Engineer: The target is UPF0102 protein SAMN05660349_03009, from Bacteroidales, and the binder is a nanobody, numbered sequentially along its chain.

Target sequence: MITFVQIIHMATHNITGKEGEAFARQYLEDKGYRILHCNWRYRHKELDIVASDGKELVVVEVKTRSDNYLVSPLESVDAAKIKCIVSAADVYARKFNVDLSIRFDIIAVVKCADGYRAEHIEDAFYAPLRK

Starting nanobody: QVQLQESGGGLVQPGGSLRLSCAASGRTENAYRVSWFRQAPGKEREFVATARWNGDSAFYADSVQGRFTVSRDNAKNTVYLQMNSLKPEDTAVYYCAIIVRLGPNTVYLYWGQGTQVTVSS

This is the structural model for those sequences.
């Protein structure tokens, strides 16, 4: 009999951050978004995916998990991380003269027994500094 | 719900060619994208190529651009990866993956079991 620990070991194809971001990018393109930047870095600022749906600049944080029974990836939305993302998005918008409202999304990518699940959470958090 | 069967791997000399096949069965009516990944020993799994299930567009990793081609036989629910001008660095286990839509904001990616490609002189 395969124990629960052995099941986790057998399903330990950990999705890497690169794989999660690649999957998220393809999901967004398939949904009609235009991808502007991936893995954008400027000084100490980082953004996973910056995209547009034609109406808004959409900043997407990709969260990857590699465990089938882990607690929800949304349980620990870190206020410090949100502040960092919002700050980085502000710098991005100024640097590229973006004239659009900014929306913040999360794509959670979770390894499951026979594959990966991705859930796209639109408007996952707001930028208090930008409205 | 979806089963993937990869085939076509093997041993080939540098400069040679192989064609990998990925046959999909089961509930494939909501499939909309197929992707190929590879993993060499001791390395992270890396993206190789992707294409829409029912479209012409394909996108390739820089390391394989111009050498690899994705094609499909929709009647057989089979995707192909034609690999030409193979190099030793292409040695890896190759995986196909099919992405299905479960809901408006939810997708699921199914993996195949992989097929070994070895390029050696």
């Amino acid at each position: 009999m395969i124990t629960f620990v052995q099941i986790i070991h057998m399903a330990t194809h950990n999705i890497t951050g690169k794989e999660g971001e690649a999957f998220a990018r393809q999901y967004l393109e398939d949904k009609g978004y235009r991808i502007l930047h991936c893995n954008w870095r400027y000084r100490h600022k980082e953004l996973d995916i910056v995209a547009s749906d034609g109406k808004e600049l959409v900043v997407v944080e990709v969260k990857t998990r590699s465990d089938n029974y882990l607690v929800s990836p949304l349980e620990s939305v870190d206020a410090a991380k949100i502040k960092c993302i919002v700050s980085a998005a502000d710098v991005y918008a100024r640097k590229f003269n973006v004239d659009l409202s900014i929306r913040f999304d999360i794509i959670a990518v979770v390894k499951c027994a026979d594959g990966y699940r991705a859930e796209h959470i639109e408007d996952a958090f707001y930028a208090p500094l930008r409205k | 719900q979806v089963q993937l069967q990869e085939s076509g791997g093997g041993l080939v000399q540098p400069g040679g060619s192989l064609r990998l096949s990925c046959a999909a069965s089961g509930r494939t009516e909501n499939a909309y994208r197929v992707s190929w990944f590879r993993q060499a020993p001791g390395k992270e799994r890396e993206f190789v190529a992707t294409a829409r299930w029912n479209g012409d567009s394909a996108f390739y990793a820089d390391s394989v651009q111009g050498r690899f081609t994705v094609s499909r036989d929709n009647a057989k629910n089979t995707v192909y990866l034609q690999m030409n001008s193979l190099k030793p660095e292409d040695t890896a286990v190759y995986y196909c993956a099919i992405i299905v839509r479960l809901g408006p904001n939810t997708v699921y990616l199914y993996w195949g079991q992989g097929t070994q490609v070895t390029v050696s002189s």

Analyst: Every structure and binding effect discussed here is a computed prediction rather than a measurement.

Engineer: The first variant combines F59->S, N105->A and Y108->K. What do the original residues do?

Analyst: F59 in CDR2 has no stable target contact. In CDR3, N105 hydrogen-bonds to the target's K31 and H120, while Y108 lies against target C112 and D114 through R117, hydrogen-bonding to D114. Together the mutations give a predicted loss. The variant has no reliable pose, but removing a polar amide and a broad aromatic contact at once is a plausible cause.

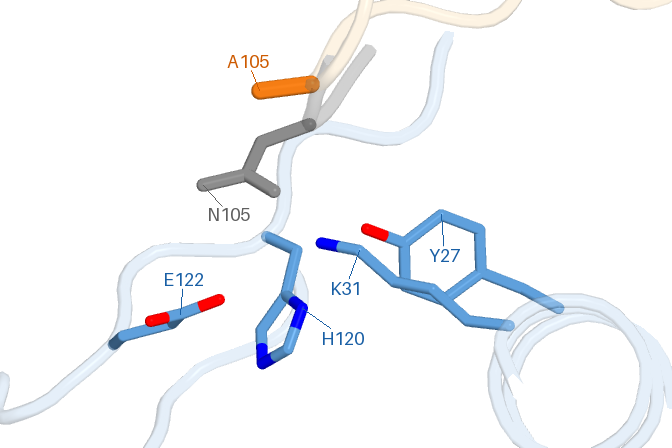
N105->A near target Y27, K31, H120 and E122, overlaid on the earlier pose, with the old side chain gray, the new one orange and target residues blue. Throughout, dashed lines are the polar contacts of just the one model drawn; the text counts only contacts that most of the models share.

Engineer: What about L109->M in CDR3?

Analyst: L109 rests on the target's helical F23, and its backbone pairs with Y116 in a target strand. Methionine brings a predicted gain and becomes the running best. The pose shifts, and M109 keeps both contacts while also packing against Y116. Its flexible, unbranched chain probably fits better between the two aromatic rings.

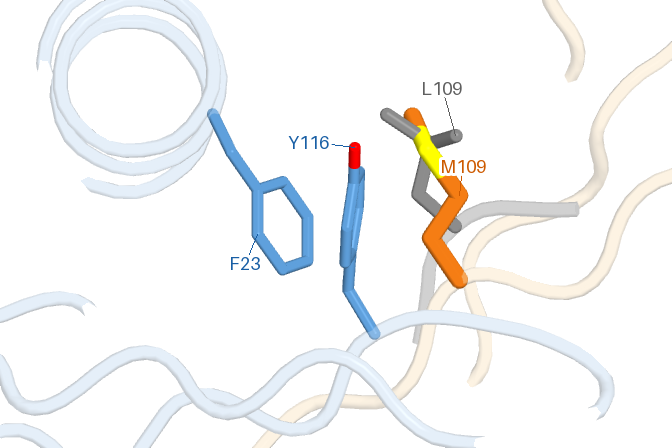
L109->M beside target F23 and Y116.

Engineer: Suppose the running best takes Y32->T, L102->E and N105->Y.

Analyst: Y32 in CDR1 leans on target D30, L102 in CDR3 has no lasting contact, and N105 bonds to K31 and H120. The prediction is a loss, with the binder's placement uncertain. Tyrosine may not reproduce asparagine's compact hydrogen bonding, though either of the other mutations could be responsible.

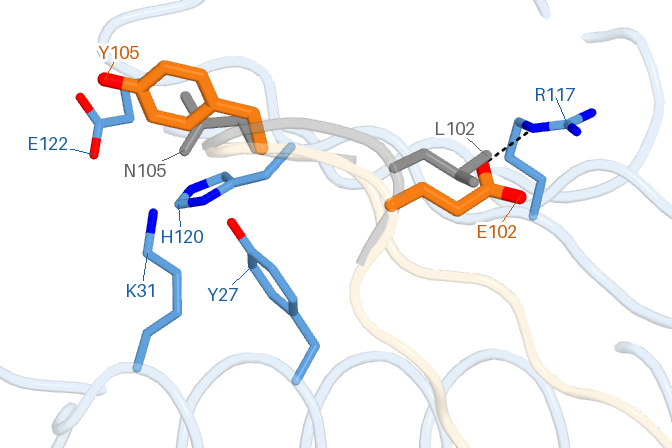
N105->Y and L102->E, with target Y27, K31, R117, H120 and E122.

Engineer: How do I99->L, V107->G and Y108->Q fare together?

Analyst: All are in CDR3. I99 touches target F23, V107 touches F23 and Y27 and pairs its backbone with A118, and Y108 covers the stretch around D114. A large loss is predicted, and no dependable pose emerges. Glycine and glutamine both give up nonpolar surface, which may weaken the loop's hold on the target strand.

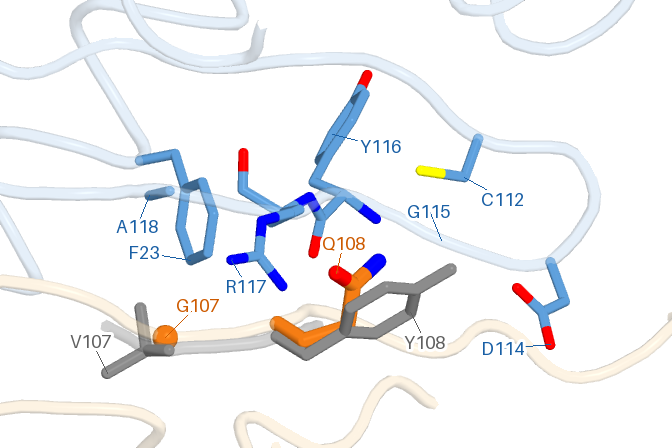
Y108->Q and V107->G overlaid on the earlier pose, with target F23, C112 and D114 through A118.

Engineer: And T106->S alone?

Analyst: In the running best, this CDR3 threonine only grazes target R117, A118 and E119. Serine comes out as a predicted loss. It still brushes A118 and E119, but no longer R117. Such faint contacts explain little, although threonine's branching generally favors an extended backbone, which might matter here.

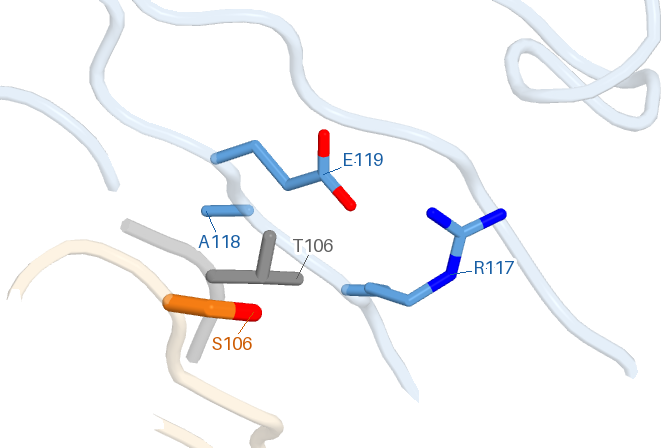
T106->S beside target R117, A118 and E119.

Engineer: What happens with M109->F?

Analyst: M109 packs against target F23 and Y116, with a backbone bond to Y116. The substitution yields a predicted loss. Phenylalanine retains those contacts, but the pose moves: the binder's F37 meets F23 while V107 loses it. A rigid ring seems to fit this space less comfortably than methionine, so the binder rearranges around it.

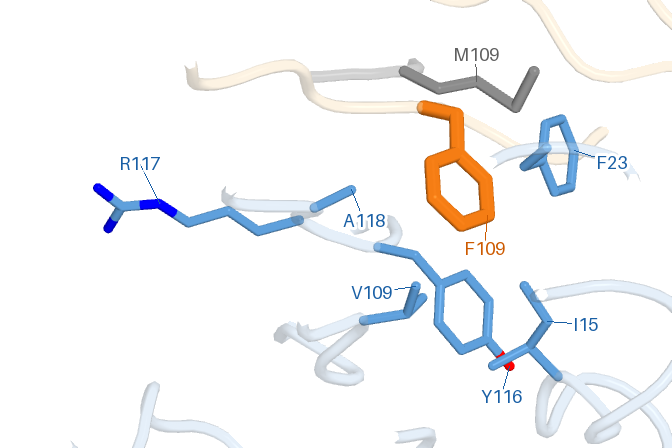
M109->F among target residues including I15, F23 and Y116.

Engineer: Take R33->L, I99->F and V107->I as a set.

Analyst: R33 in CDR1 contacts target Q26 and forms a salt bridge with D30. I99 and V107 both meet F23, and V107 also contacts Y27 and A118. This set produces a large predicted loss, without a trustworthy pose. Leucine cannot make the salt bridge, and two bigger side chains may crowd F23, but those effects cannot be separated.

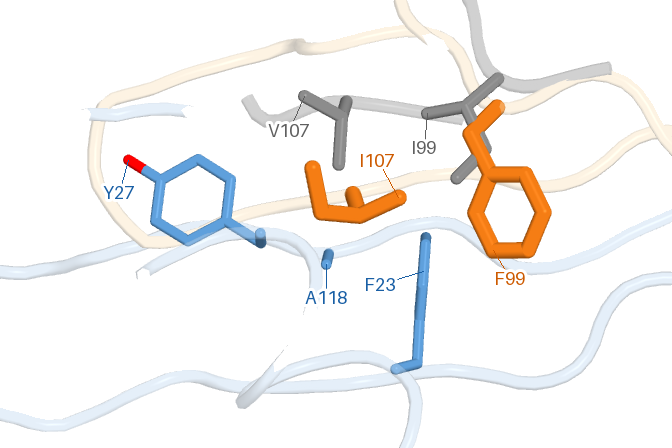
V107->I and I99->F overlaid on the earlier pose, with target F23, Y27 and A118.

Engineer: What does Y110->S do?

Analyst: Y110 in CDR3 packs against D114 in a target loop. Serine causes a large predicted loss, and the model cannot place the binder with confidence. Because this is the only mutation, the tyrosine appears important. Its ring may cover the target loop or brace CDR3 in a way a small hydroxyl side chain cannot.

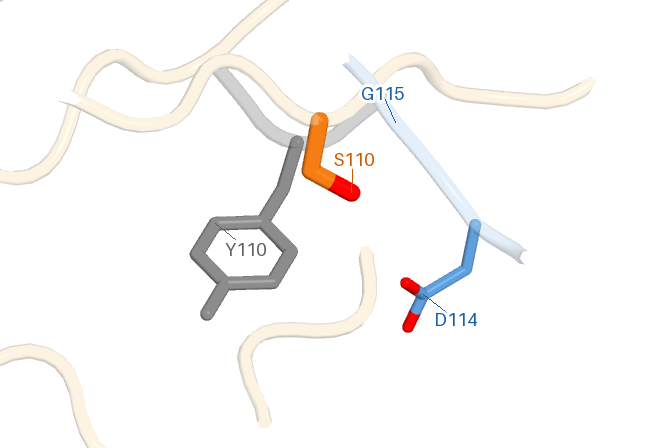
Y110->S near target D114 and G115.

Engineer: How does V107->G behave without its earlier companions?

Analyst: Valine links the target's helix, at F23 and Y27, with its strand, at A118. Glycine alone is enough for a large predicted loss, again with no settled pose. It removes all side-chain packing here and probably loosens the backbone that pairs with A118.

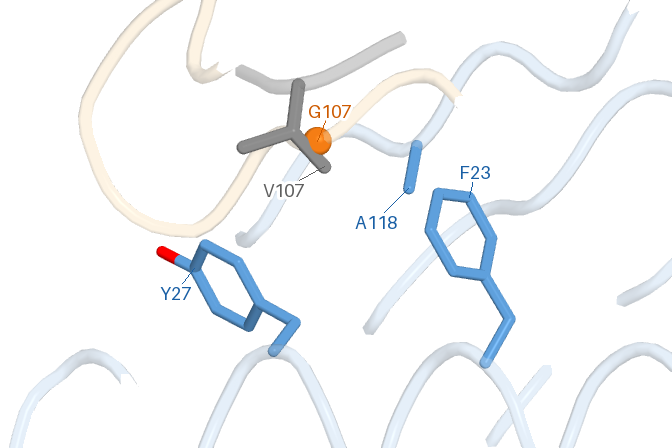
V107->G overlaid on the earlier pose, with target F23, Y27 and A118.

Engineer: And V107->I at the same position?

Analyst: That adds one carbon to the valine lying against target F23 and Y27. The result is a predicted loss. Isoleucine keeps Y27 and the backbone bond and now packs against A118, but loses F23. The binder's M109 also loses its packing with Y116, while its E44 reaches target T16. I infer that the space is tight and extra bulk disturbs the neighboring contacts.

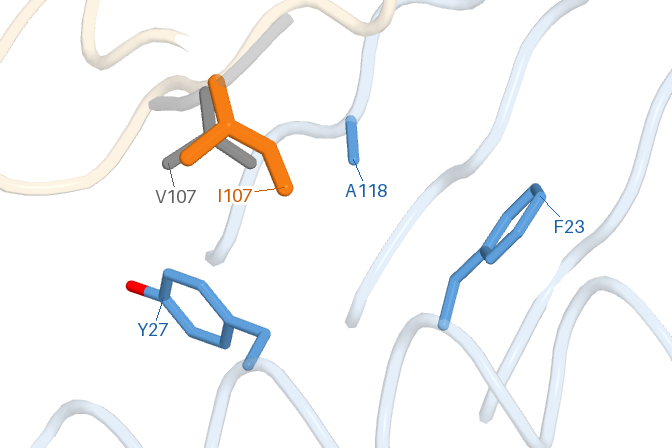
V107->I with target F23, Y27 and A118.

Engineer: What comes of I99->A, T106->S and V107->A together?

Analyst: I99 sits against target F23, T106 skims R117 through E119, and V107 contacts F23, Y27 and A118. The combination delivers a large predicted gain and becomes the running best, with M109 retained. A99 has no persistent contact, S106 hydrogen-bonds to E119, and A107 keeps Y27 and the backbone bond to A118. Elsewhere, the binder's R101 gains a hydrogen bond to the backbone of target D30, while N105 loses one of its bonds to the H120 backbone.

Engineer: How does that square with the earlier T106->S result?

Analyst: Serine alone gave a predicted loss, so its effect may depend on its neighbors, or the alanines may outweigh it. Less bulk near F23 could let CDR3 settle differently, with alanine at 107 keeping a methyl group that glycine lacks. No single mutation can be given the credit.

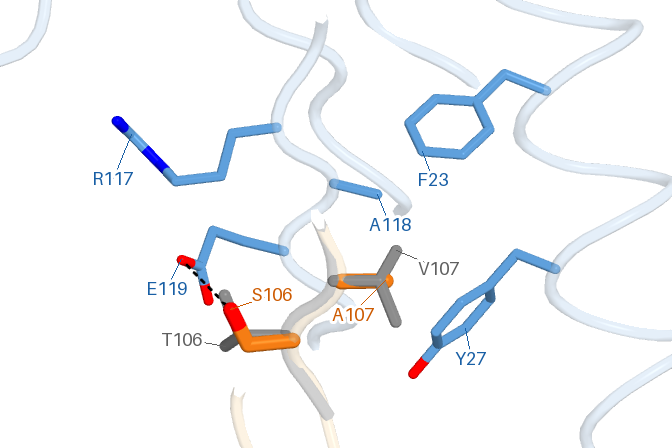
V107->A and T106->S, with target F23, Y27, R117, A118 and E119.

Engineer: From that running best, consider A107->S, Y108->K and M109->T.

Analyst: These consecutive residues run along the target strand. A107 contacts Y27 and A118, Y108 spans C112 through R117, and M109 meets F23 and Y116. The outcome is a large predicted loss, with no clear binding arrangement. Each replacement is more polar, which likely suits the aromatic patch poorly, and lysine would also bring positive charge near target R117.

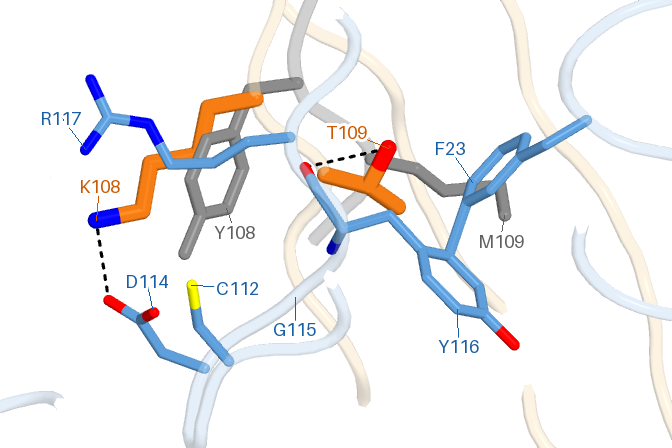
Y108->K and M109->T, with target F23, C112 and D114 through R117.

Engineer: What about R33->Y, P104->W and N105->D?

Analyst: R33 makes the salt bridge to target D30. In CDR3, the P104 backbone hydrogen-bonds to K31, and N105 bonds to K31 and H120. Predicted binding suffers a large loss, and the pose is unresolved. Possible causes include the missing arginine charge, the loss of proline's restraint on the loop, and a new negative charge near target E122.

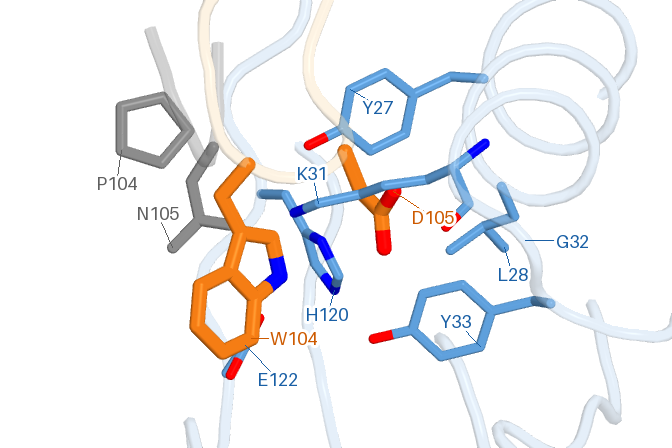
N105->D and P104->W overlaid on the earlier pose, with target residues including Y27, K31, H120 and E122.

Engineer: How about N105->G, Y108->Q and M109->L?

Analyst: N105 engages target K31 and H120, Y108 lies over the D114 region, and M109 contacts F23 and Y116. Here the model predicts a large loss and offers no credible pose. Leucine was already less favored than methionine at 109, and removing the asparagine side chain and tyrosine ring probably compounds that.

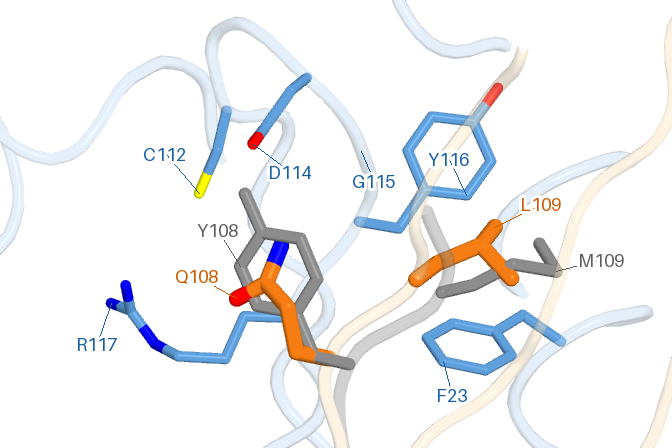
Y108->Q and M109->L overlaid on the earlier pose, with target F23, C112 and D114 through R117.

Engineer: What is the effect of R101->S?

Analyst: In the running best, R101 in CDR3 hydrogen-bonds to the backbone of target D30. Replacing it leads to a large predicted loss. Serine makes no sustained target contact and is probably too short to reach. Arginine's length and positive charge seem well suited to this acidic spot on the helix.

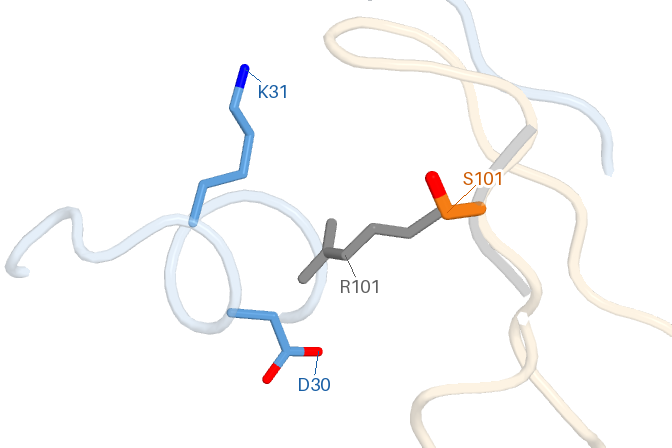
R101->S near target D30 and K31.

Engineer: Which design comes out best overall?

Analyst: The one carrying I99->A, T106->S, V107->A and L109->M. It shows a large predicted gain over the start, with moderate confidence in the modelled interface.

Final nanobody: QVQLQESGGGLVQPGGSLRLSCAASGRTENAYRVSWFRQAPGKEREFVATARWNGDSAFYADSVQGRFTVSRDNAKNTVYLQMNSLKPEDTAVYYCAIAVRLGPNSAYMYWGQGTQVTVSS

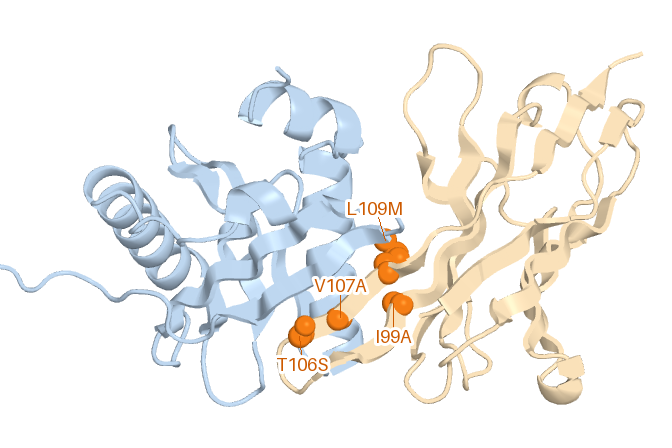
The final complex, with the target pale blue, the binder pale orange and side chains that differ from the start as orange spheres.

Engineer: So what does this target want from a binder?

Analyst: The predictions favor a CDR3 that runs along the target's strand, with binder positions 105, 107, 109 and 111 making backbone bonds to H120, A118, Y116 and D114. Against the aromatic F23, Y27 and Y116, they favor flexible methionine at 109 and small alanines at 99 and 107. The alanines are supported only in combination with S106, which bonds to target E119.

Around target D30, the favored design has arginines at 33 and 101 plus Y32, while framework R45 forms a salt bridge with target E19. Single mutations support keeping R101 and Y110. The amide of N105 and the ring of Y108 also look worth keeping, though they and R33 change only alongside other mutations. The predictions argue against glycine or isoleucine at 107, phenylalanine at 109, serine at 101 or 110, and making 107 through 109 polar all at once.